Student: The target is a PAAR domain-containing protein from Pseudomonadota, with this sequence: MLNNNVIVKGDITSHGGEVLEGCDDIQVEGIPVALIGHRVSCPRCEGTFLIEAGGATLQVNGRPVALEGMHTSCGAQLLARKKSLNARS

The starting minibinder is: SDSPPLTLIAKPGIEIDLDLYDDEDDTLSMRIYAKSNGTTVLSFVLDRDKTYKLKLKVKDANGEKEFLYIFDSDSFKSKLISKADNFTIRLN

Computed backbone of the complex, before any changes:
């Protein structure tokens, strides 16, 4: 079982992209937490892409949170800048 | 995991700091801050047959209160952990 850090708005991807959205109802250090289906920019793939489903153990109003190591629809990997919240998967 | 989920249901207008520990070795399993703009449902999938310690700090218009719960994640029971005026915590 891996402990994965939660992804927030503004976190970057392995393609140099940025998470554009977050849920205002849940925050890590004041920054909204990203959920499955939130938008991510990608300069390498030249567009806006979506966070794809993963095995997250935490849900907000029925939507799973995004965790470090999950991927976007263009294949980029999400990277957490903060290590203050863990969800097991 | 067979464990029923732990669910926190918050009415609008509260802020919640939530720390969940494995009670046996006091290892922090999860720390969450939530602000309920509308009715907000947080659901956690727990490891089965463990004892957890849940520390909760709740702020509303009337002030701040702290709560401490110790419970087992028994997969055979639905259990009301707490029911307050502005939040509810249930196992399963």
């Amino acid at each position: 079982m891996l402990n994965n850090n939660v992804i927030v708005k503004g976190d970057i991807t392995s393609h140099g992209g940025e998470v554009l959205e977050g849920c205002d109802d849940i925050q890590v250090e004041g920054i909204p937490v990203a959920l499955i289906g939130h938008r991510v920019s990608c300069p390498r793939c030249e567009g806006t892409f979506l966070i794809e489903a993963g095995g997250a153990t935490l849900q907000v109003n029925g939507r799973p949170v995004a965790l470090e190591g999950m991927h976007t629809s263009c294949g980029a990997q999400l990277l957490a800048r903060k290590k203050s919240l863990n969800a097991r998967s | 995991s067979d464990s029923p989920p732990l669910t926190l249901i918050a009415k609008p207008g509260i802020e919640i700091d939530l720390d969940l520990y494995d009670d046996e070795d006091d290892t922090l399993s999860m720390r969450i801050y939530a602000k309920s703009n509308g009715t907000t449902v947080l659901s956690f999938v727990l490891d089965r047959d463990k004892t957890y310690k849940l520390k909760l700090k709740v702020k509303d218009a009337n002030g701040e209160k702290e709560f401490l719960y110790i419970f087992d994640s028994d997969s055979f029971k639905s259990k009301l952990i707490s029911k307050a005026d502005n939040f509810t915590i249930r196992l399963n």

Tutor: All structures and binding effects here are predicted from modelled interfaces, not measured.

Student: How would S29A/K35Q/L42R in the binder change its interaction with the target?

Tutor: It is predicted to weaken it greatly, leaving no reliable pose. In the starting design, Ser29 grazes target Asn86, Lys35 pairs its backbone with target Asp25, and Leu42 rests against target Val60. A charged arginine seems ill suited to that last, nonpolar contact, but the three replacements can't be separated.

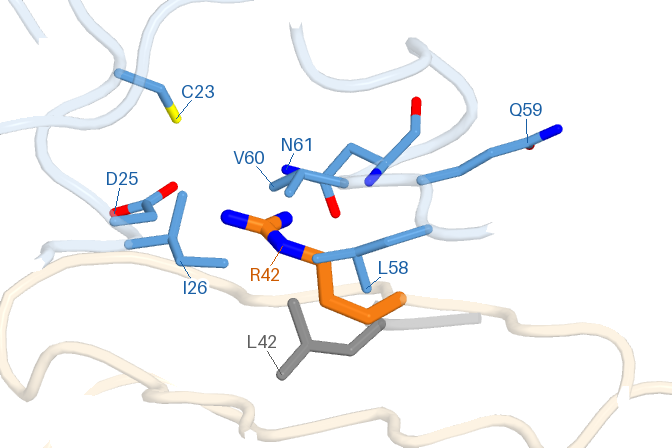
L42R near target Ile26, Leu58 and Val60, designs superimposed, with the old side chain gray, the new one orange and target residues blue. Only one of the repeated predictions is pictured each time, with dashes for its possible hydrogen bonds; the description keeps to bonds found in a majority of the models.

Student: Does M30F/Y33F/L42A make this a better binder?

Tutor: No, a far worse one in the prediction, with no dependable placement. The binder's third strand normally sets Met30 against target Leu58 and Tyr33 against target Gln27, while the fourth carries Leu42. Phenylalanine may crowd the first site, or alanine may fall short of target Val60.

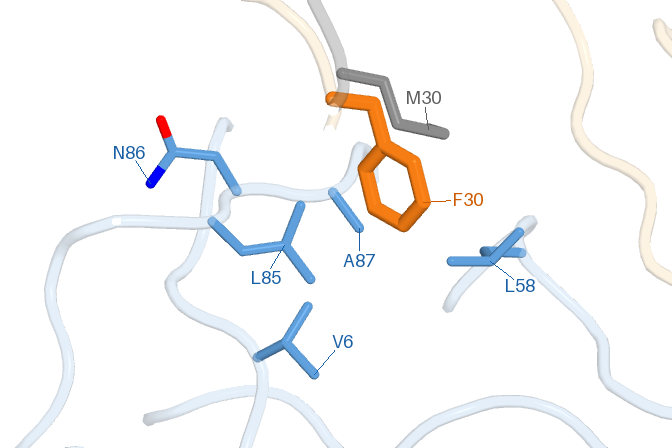
M30F near target Val6, Leu58 and Leu85.

Student: Hypothetically, would L42E alone make binding worse or better?

Tutor: Much worse, as modelled. Leucine covers target Val60, whereas the glutamate variant finds no convincing pose. Burying a carboxylate against a hydrophobic surface probably costs too much. The starting sequence remains the working design.

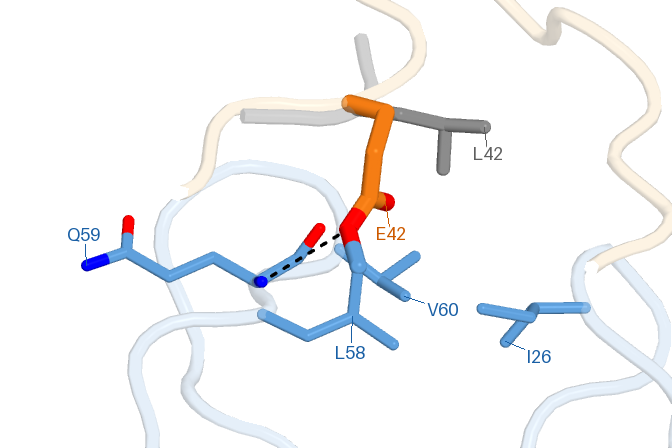
L42E near target Ile26, Leu58 and Val60.

Student: How would K35R change the interaction?

Tutor: It is predicted to strengthen it. At this third-strand position, lysine only makes a backbone hydrogen bond with target Asp25. Arginine keeps that and adds a salt bridge to the same residue, plausibly because its broad guanidinium group meets the carboxylate more readily. This becomes the working design.

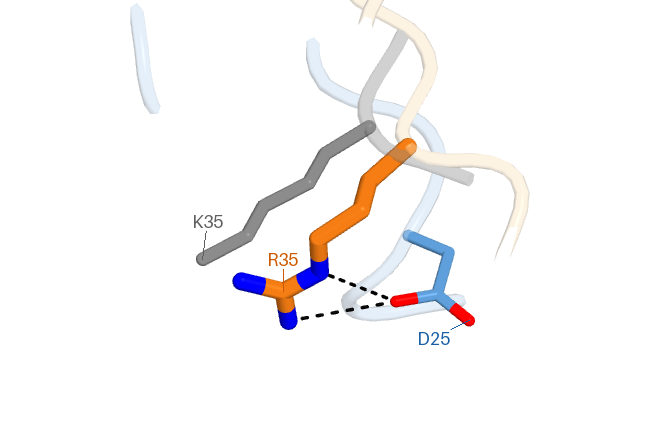
K35R beside target Asp25.

Student: With Arg35 in place, does L42E make a better binder?

Tutor: No, the prediction is again far worse. Leucine's contact with target Val60 gives way to an uncertain placement, so the added salt bridge apparently can't offset a charge here.

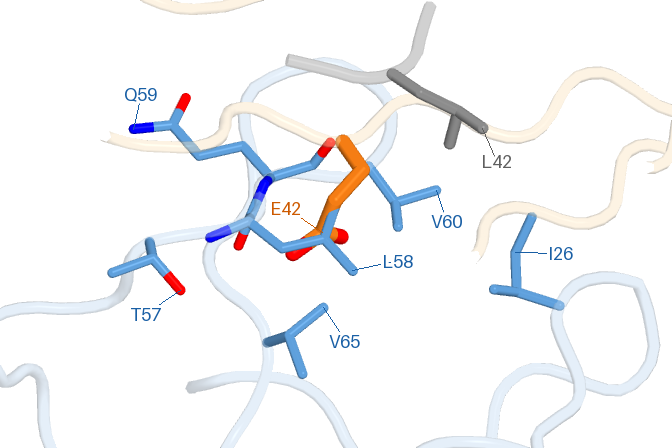
L42E near target Ile26, Leu58 and Val60, designs superimposed.

Student: Would T40E make binding worse or better?

Tutor: Far worse, by prediction, with no trustworthy pose. Thr40, on the binder's fourth strand, only brushes target Ile26 and Asn61. Such light contacts explain little, though a longer, charged side chain may fit poorly beside the isoleucine.

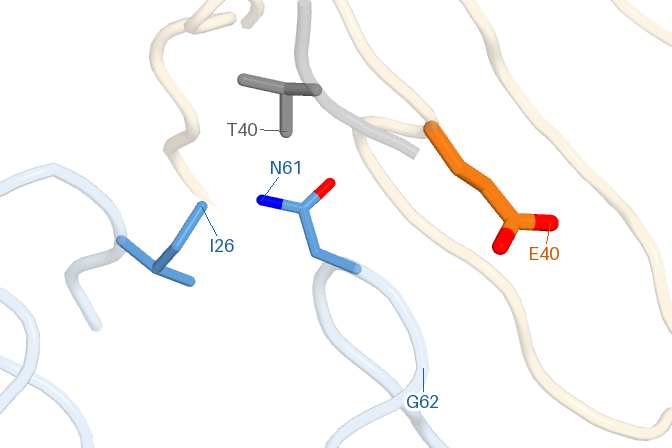
T40E near target Ile26 and Asn61, designs superimposed.

Student: What would L20K do to the interaction?

Tutor: It is expected to weaken it severely, and the complex becomes uncertain. Leu20, on the binder's second strand, only skims target Leu2, which doesn't account for the loss. Lysine might disturb the binder's own hydrophobic packing.

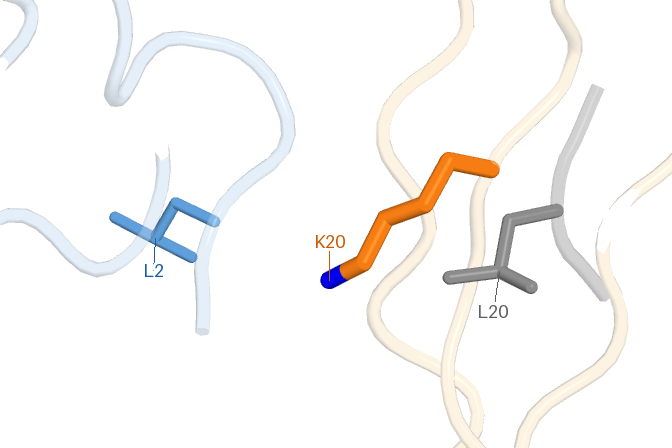
L20K beside target Leu2.

Student: Does M30V/R35H/V41H improve the binder?

Tutor: No, it is predicted to be far worse. Val30 meets target Ile26, where methionine lightly touched target Leu2 and Leu58. His41 keeps valine's backbone bonds to target Asn61, but His35 loses both the salt bridge and the backbone bond to target Asp25. The third strand slips by two residues, pairing binder Arg31 and Tyr33 with target Gln27 and Asp25. No single replacement can be blamed.

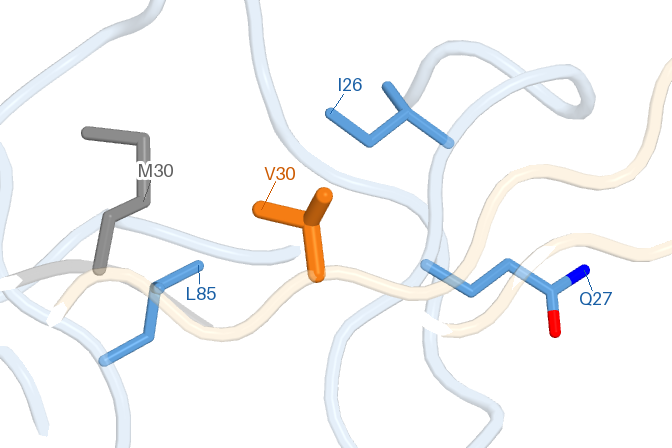
M30V near target Ile26, Gln27 and Leu85, designs superimposed.

Student: Hypothetically, would A34Y make binding worse or better?

Tutor: Neither, as modelled. On the third strand, tyrosine presses against target Ile26, which alanine hardly reached. Binder Leu42 moves from target Val60 to Ile26, and binder Thr40 gains a hydrogen bond to target Asp25, but the Arg35 salt bridge goes. Gains and losses seem to cancel, and the working design keeps alanine.

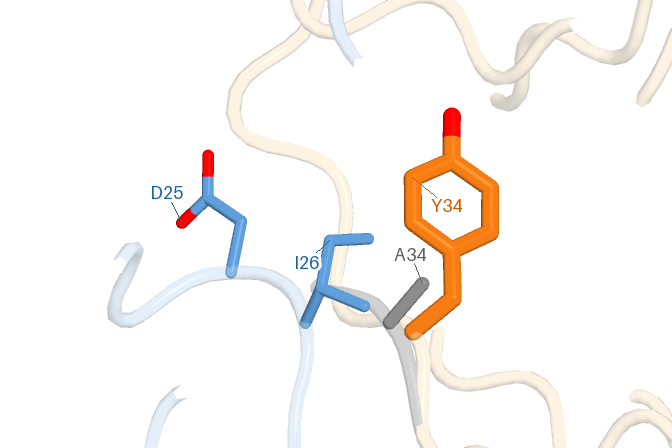
A34Y beside target Asp25 and Ile26.

Student: How would L28E/R31K/R35Q change the interaction?

Tutor: It is predicted to weaken it sharply, with no reliable pose. Beforehand, the binder's loop residue Leu28 has no lasting contact and Arg31 just grazes target Val28. Glutamine can't reproduce Arg35's salt bridge to target Asp25, but the other replacements may matter too.

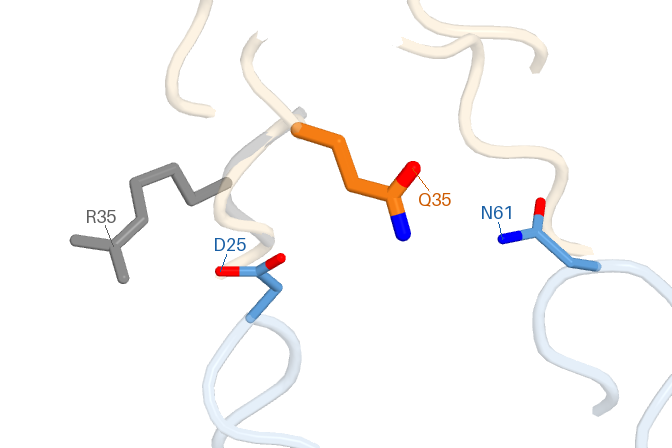
R35Q near target Asp25 and Asn61, designs superimposed.

Student: Does L28M make a better binder?

Tutor: No, a worse one in the prediction. Unlike leucine, methionine settles against target Met1, Leu2 and Leu58. However, the third strand slips as it did with M30V/R35H/V41H, and binder Arg35 and Asn37 lose hydrogen bonds to target Asp25. The new hydrophobic contacts may stabilize a poorer alignment.

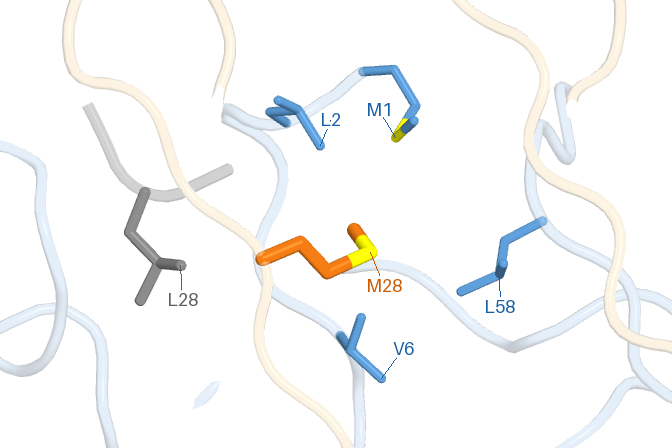
L28M near target Met1, Leu2 and Leu58, designs superimposed.

Student: Would S29V/R31D/Y33Q make binding worse or better?

Tutor: Neither, by prediction. All three third-strand positions loosen: Val29 only grazes target Leu2, Asp31 leaves target Val28, and Gln33 gives up tyrosine's backbone bond to target Gln27. The strand slides the opposite way, so binder Arg35 pairs with target Gln27 and binder Asn37 with target Asp25. That may make up for the losses, which include the salt bridge. The working design still carries only K35R.

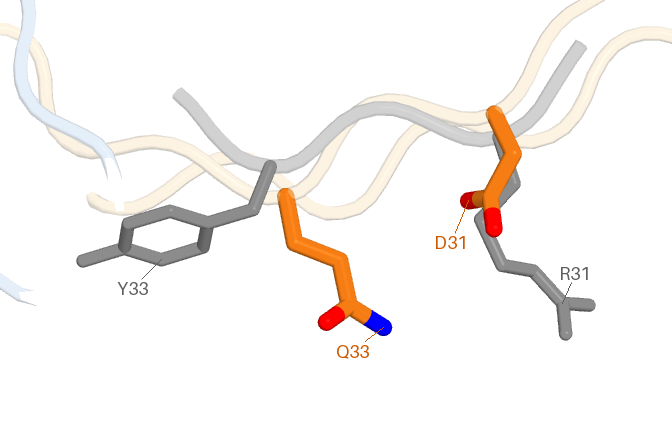
R31D/Y33Q, designs superimposed, with no target residue close enough to draw.

Student: How would D47N change the interaction?

Tutor: It is predicted to strengthen it. This binder loop aspartate formed a salt bridge with target Arg88 in the starting design, but in the working design it merely brushes target Met1. Asparagine makes no lasting contact, so the contacts don't explain the gain; shedding an unpaired charge might. The working design takes on D47N.

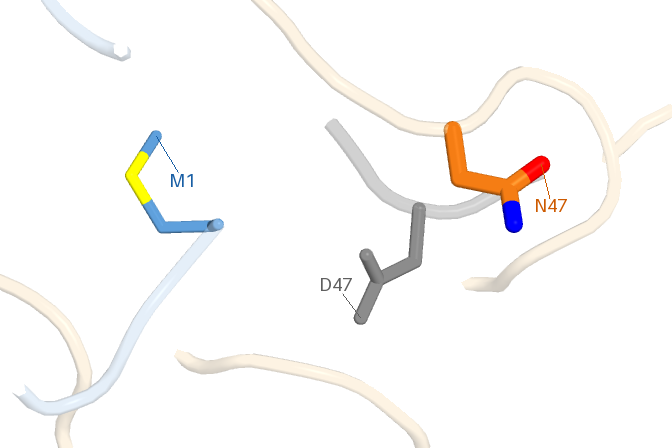
D47N beside target Met1.

Student: Does M30L/S36I/V41T make a better binder?

Tutor: Yes, in the prediction it does. Leu30 lies against target Leu58, where methionine had been meeting target Met1. Ile36 reaches target Ile26, whereas serine had no steady partner, and Thr41 preserves valine's backbone bonds to target Asn61. The third strand slides, so binder Arg35 pairs with target Gln27, Asn37 with target Asp25, and Ala34 also meets target Ile26.

S29V/R31D/Y33Q gave that alignment without a gain, so the added hydrophobic packing may be the difference, though no replacement is isolated. All three enter the working design.

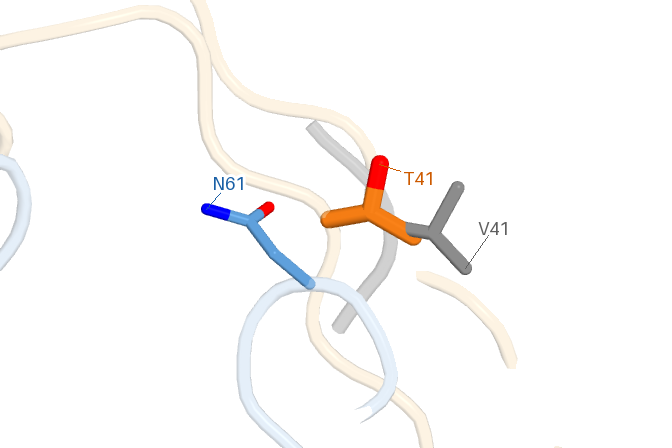
V41T beside target Asn61.

Student: Hypothetically, would G38V make binding worse or better?

Tutor: Much worse, as modelled. Gly38, in the loop between the binder's third and fourth strands, forms a backbone hydrogen bond with target Asp25. Valine only leans against that residue. Binder Asn37 gains a bond to target Asp24, but binder Thr40 loses its bond to the target Asp25 backbone. A branched side chain probably resists the turn that glycine allows.

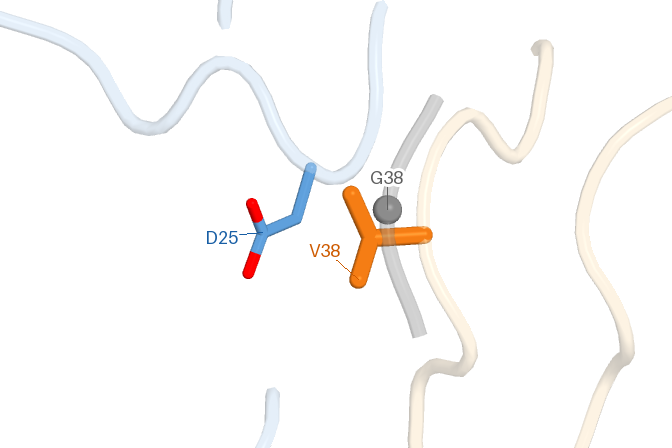
G38V beside target Asp25.

Student: How would T27V/S43Q/F44S change the interaction?

Tutor: It is predicted to weaken it drastically, leaving no credible pose. The binder's loop residue Thr27 has no steady contact. On the fourth strand, Ser43 pairs with the backbone of target Gln59, and Phe44 covers target Thr57 and Leu58. Trading that ring for a small polar group is a plausible cause, though unproven.

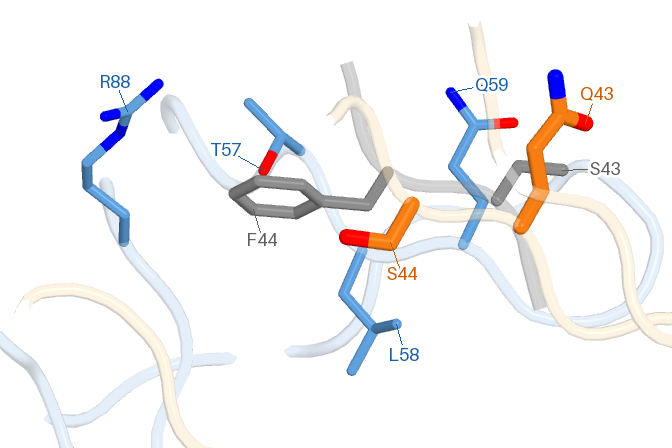
S43Q/F44S near target Thr57, Leu58 and Gln59.

Student: Does Y33D improve the binder?

Tutor: No, it is predicted to be worse. Tyrosine now only skims target Val28, and aspartate touches it and target Gln27 just as lightly. Yet the pose moves: binder Ile32 gains packing on target Val6 and Val28, while binder Leu42 leaves target Ile26 and Thr40 loses its bond to target Asp25. Aspartate is a poor strand former, which may unsettle this edge.

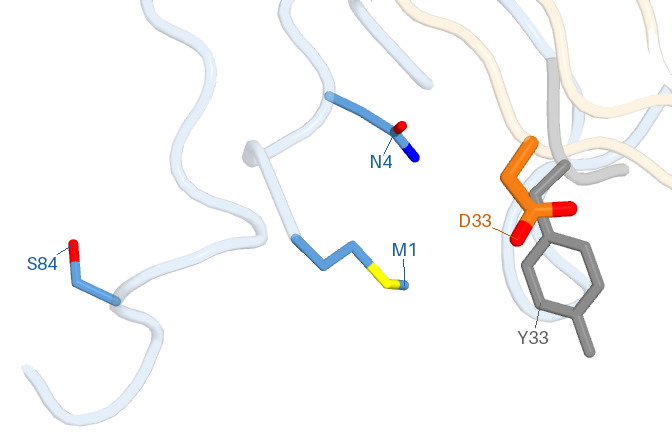
Y33D near target Met1, Asn4 and Ser84.

Student: Would S43Q alone make binding worse or better?

Tutor: Neither, by prediction. Glutamine makes the same backbone bond to target Gln59 as serine, which stays in the working design. This suggests that the loss with T27V/S43Q/F44S involves the other two replacements.

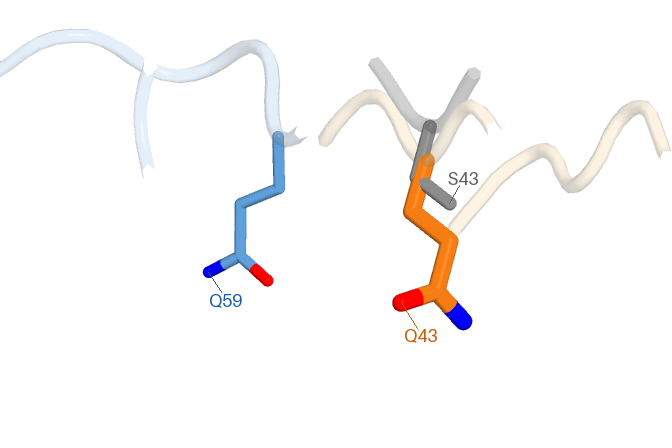
S43Q beside target Gln59.

Student: How would A34V/N37K/G38K change the interaction?

Tutor: It is predicted to weaken it. Val34 still meets target Ile26, and both loop lysines keep the backbone bonds to target Asp25, but neither adds a salt bridge. Lys37 lacks asparagine's hydrogen bond to target Gln27. Binder Leu42 loses target Ile26 and Val60, and Thr40 loses its bond to target Asp25, as with G38V. A reshaped turn could be responsible, but the replacements can't be separated.

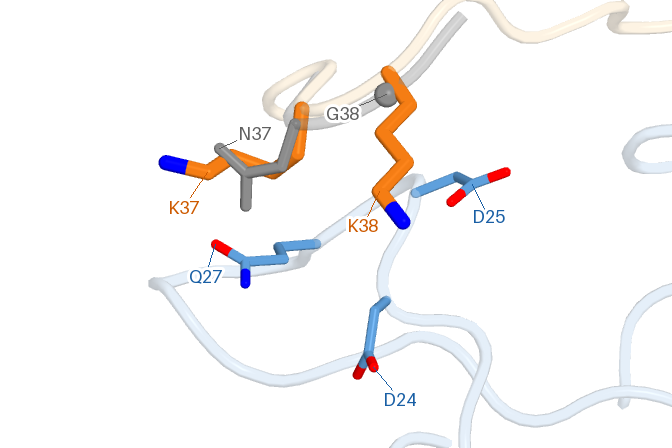
N37K/G38K near target Asp24, Asp25 and Gln27.

Student: Which design comes out best overall?

Tutor: The one carrying M30L/K35R/S36I/V41T/D47N, which has a confidently modelled interface and is predicted to bind far better than the start. Its sequence is: SDSPPLTLIAKPGIEIDLDLYDDEDDTLSLRIYARINGTTTLSFVLNRDKTYKLKLKVKDANGEKEFLYIFDSDSFKSKLISKADNFTIRLN

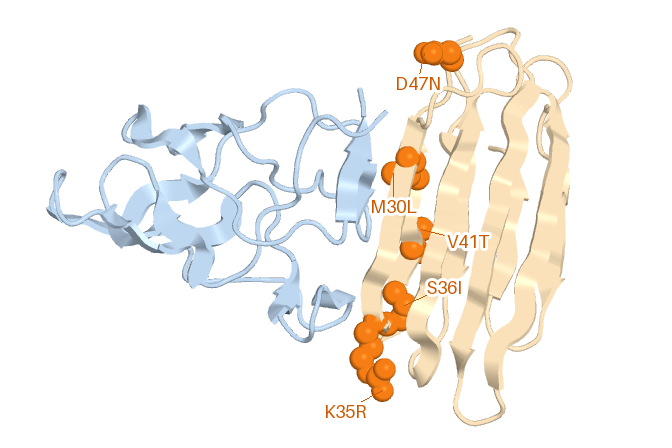
The whole final complex, target pale blue and binder pale orange, with side chains that differ from the start as orange spheres.

Student: What does this target want from a binder?

Tutor: The predictions favor backbone pairing along two target stretches. Binder Arg35, Asn37 and Gly38 pair with target Gln27 and Asp25, while binder Thr41, Ser43 and Val45 pair with target Asn61, Gln59 and Thr57. Position 43 tolerates either serine or glutamine. Arginine at 35 helps in the original alignment, though its salt bridge is absent from the final one.

Between those stretches, the predictions favor hydrophobic side chains: binder Leu30, Ile32 and Phe44 against target Leu58, Ala34 and Ile36 against target Ile26, and Leu42 against both Ile26 and Val60. Around the binder's turn, they favor asparagine at 37, glycine at 38 and threonine at 40, and farther along, neutral asparagine over aspartate at 47.

They disfavor glutamate at binder positions 40 and 42, aspartate at 33, lysine at 20, valine at 38, and extra packing, like that of Met28, which comes with a slip into a poorer strand alignment.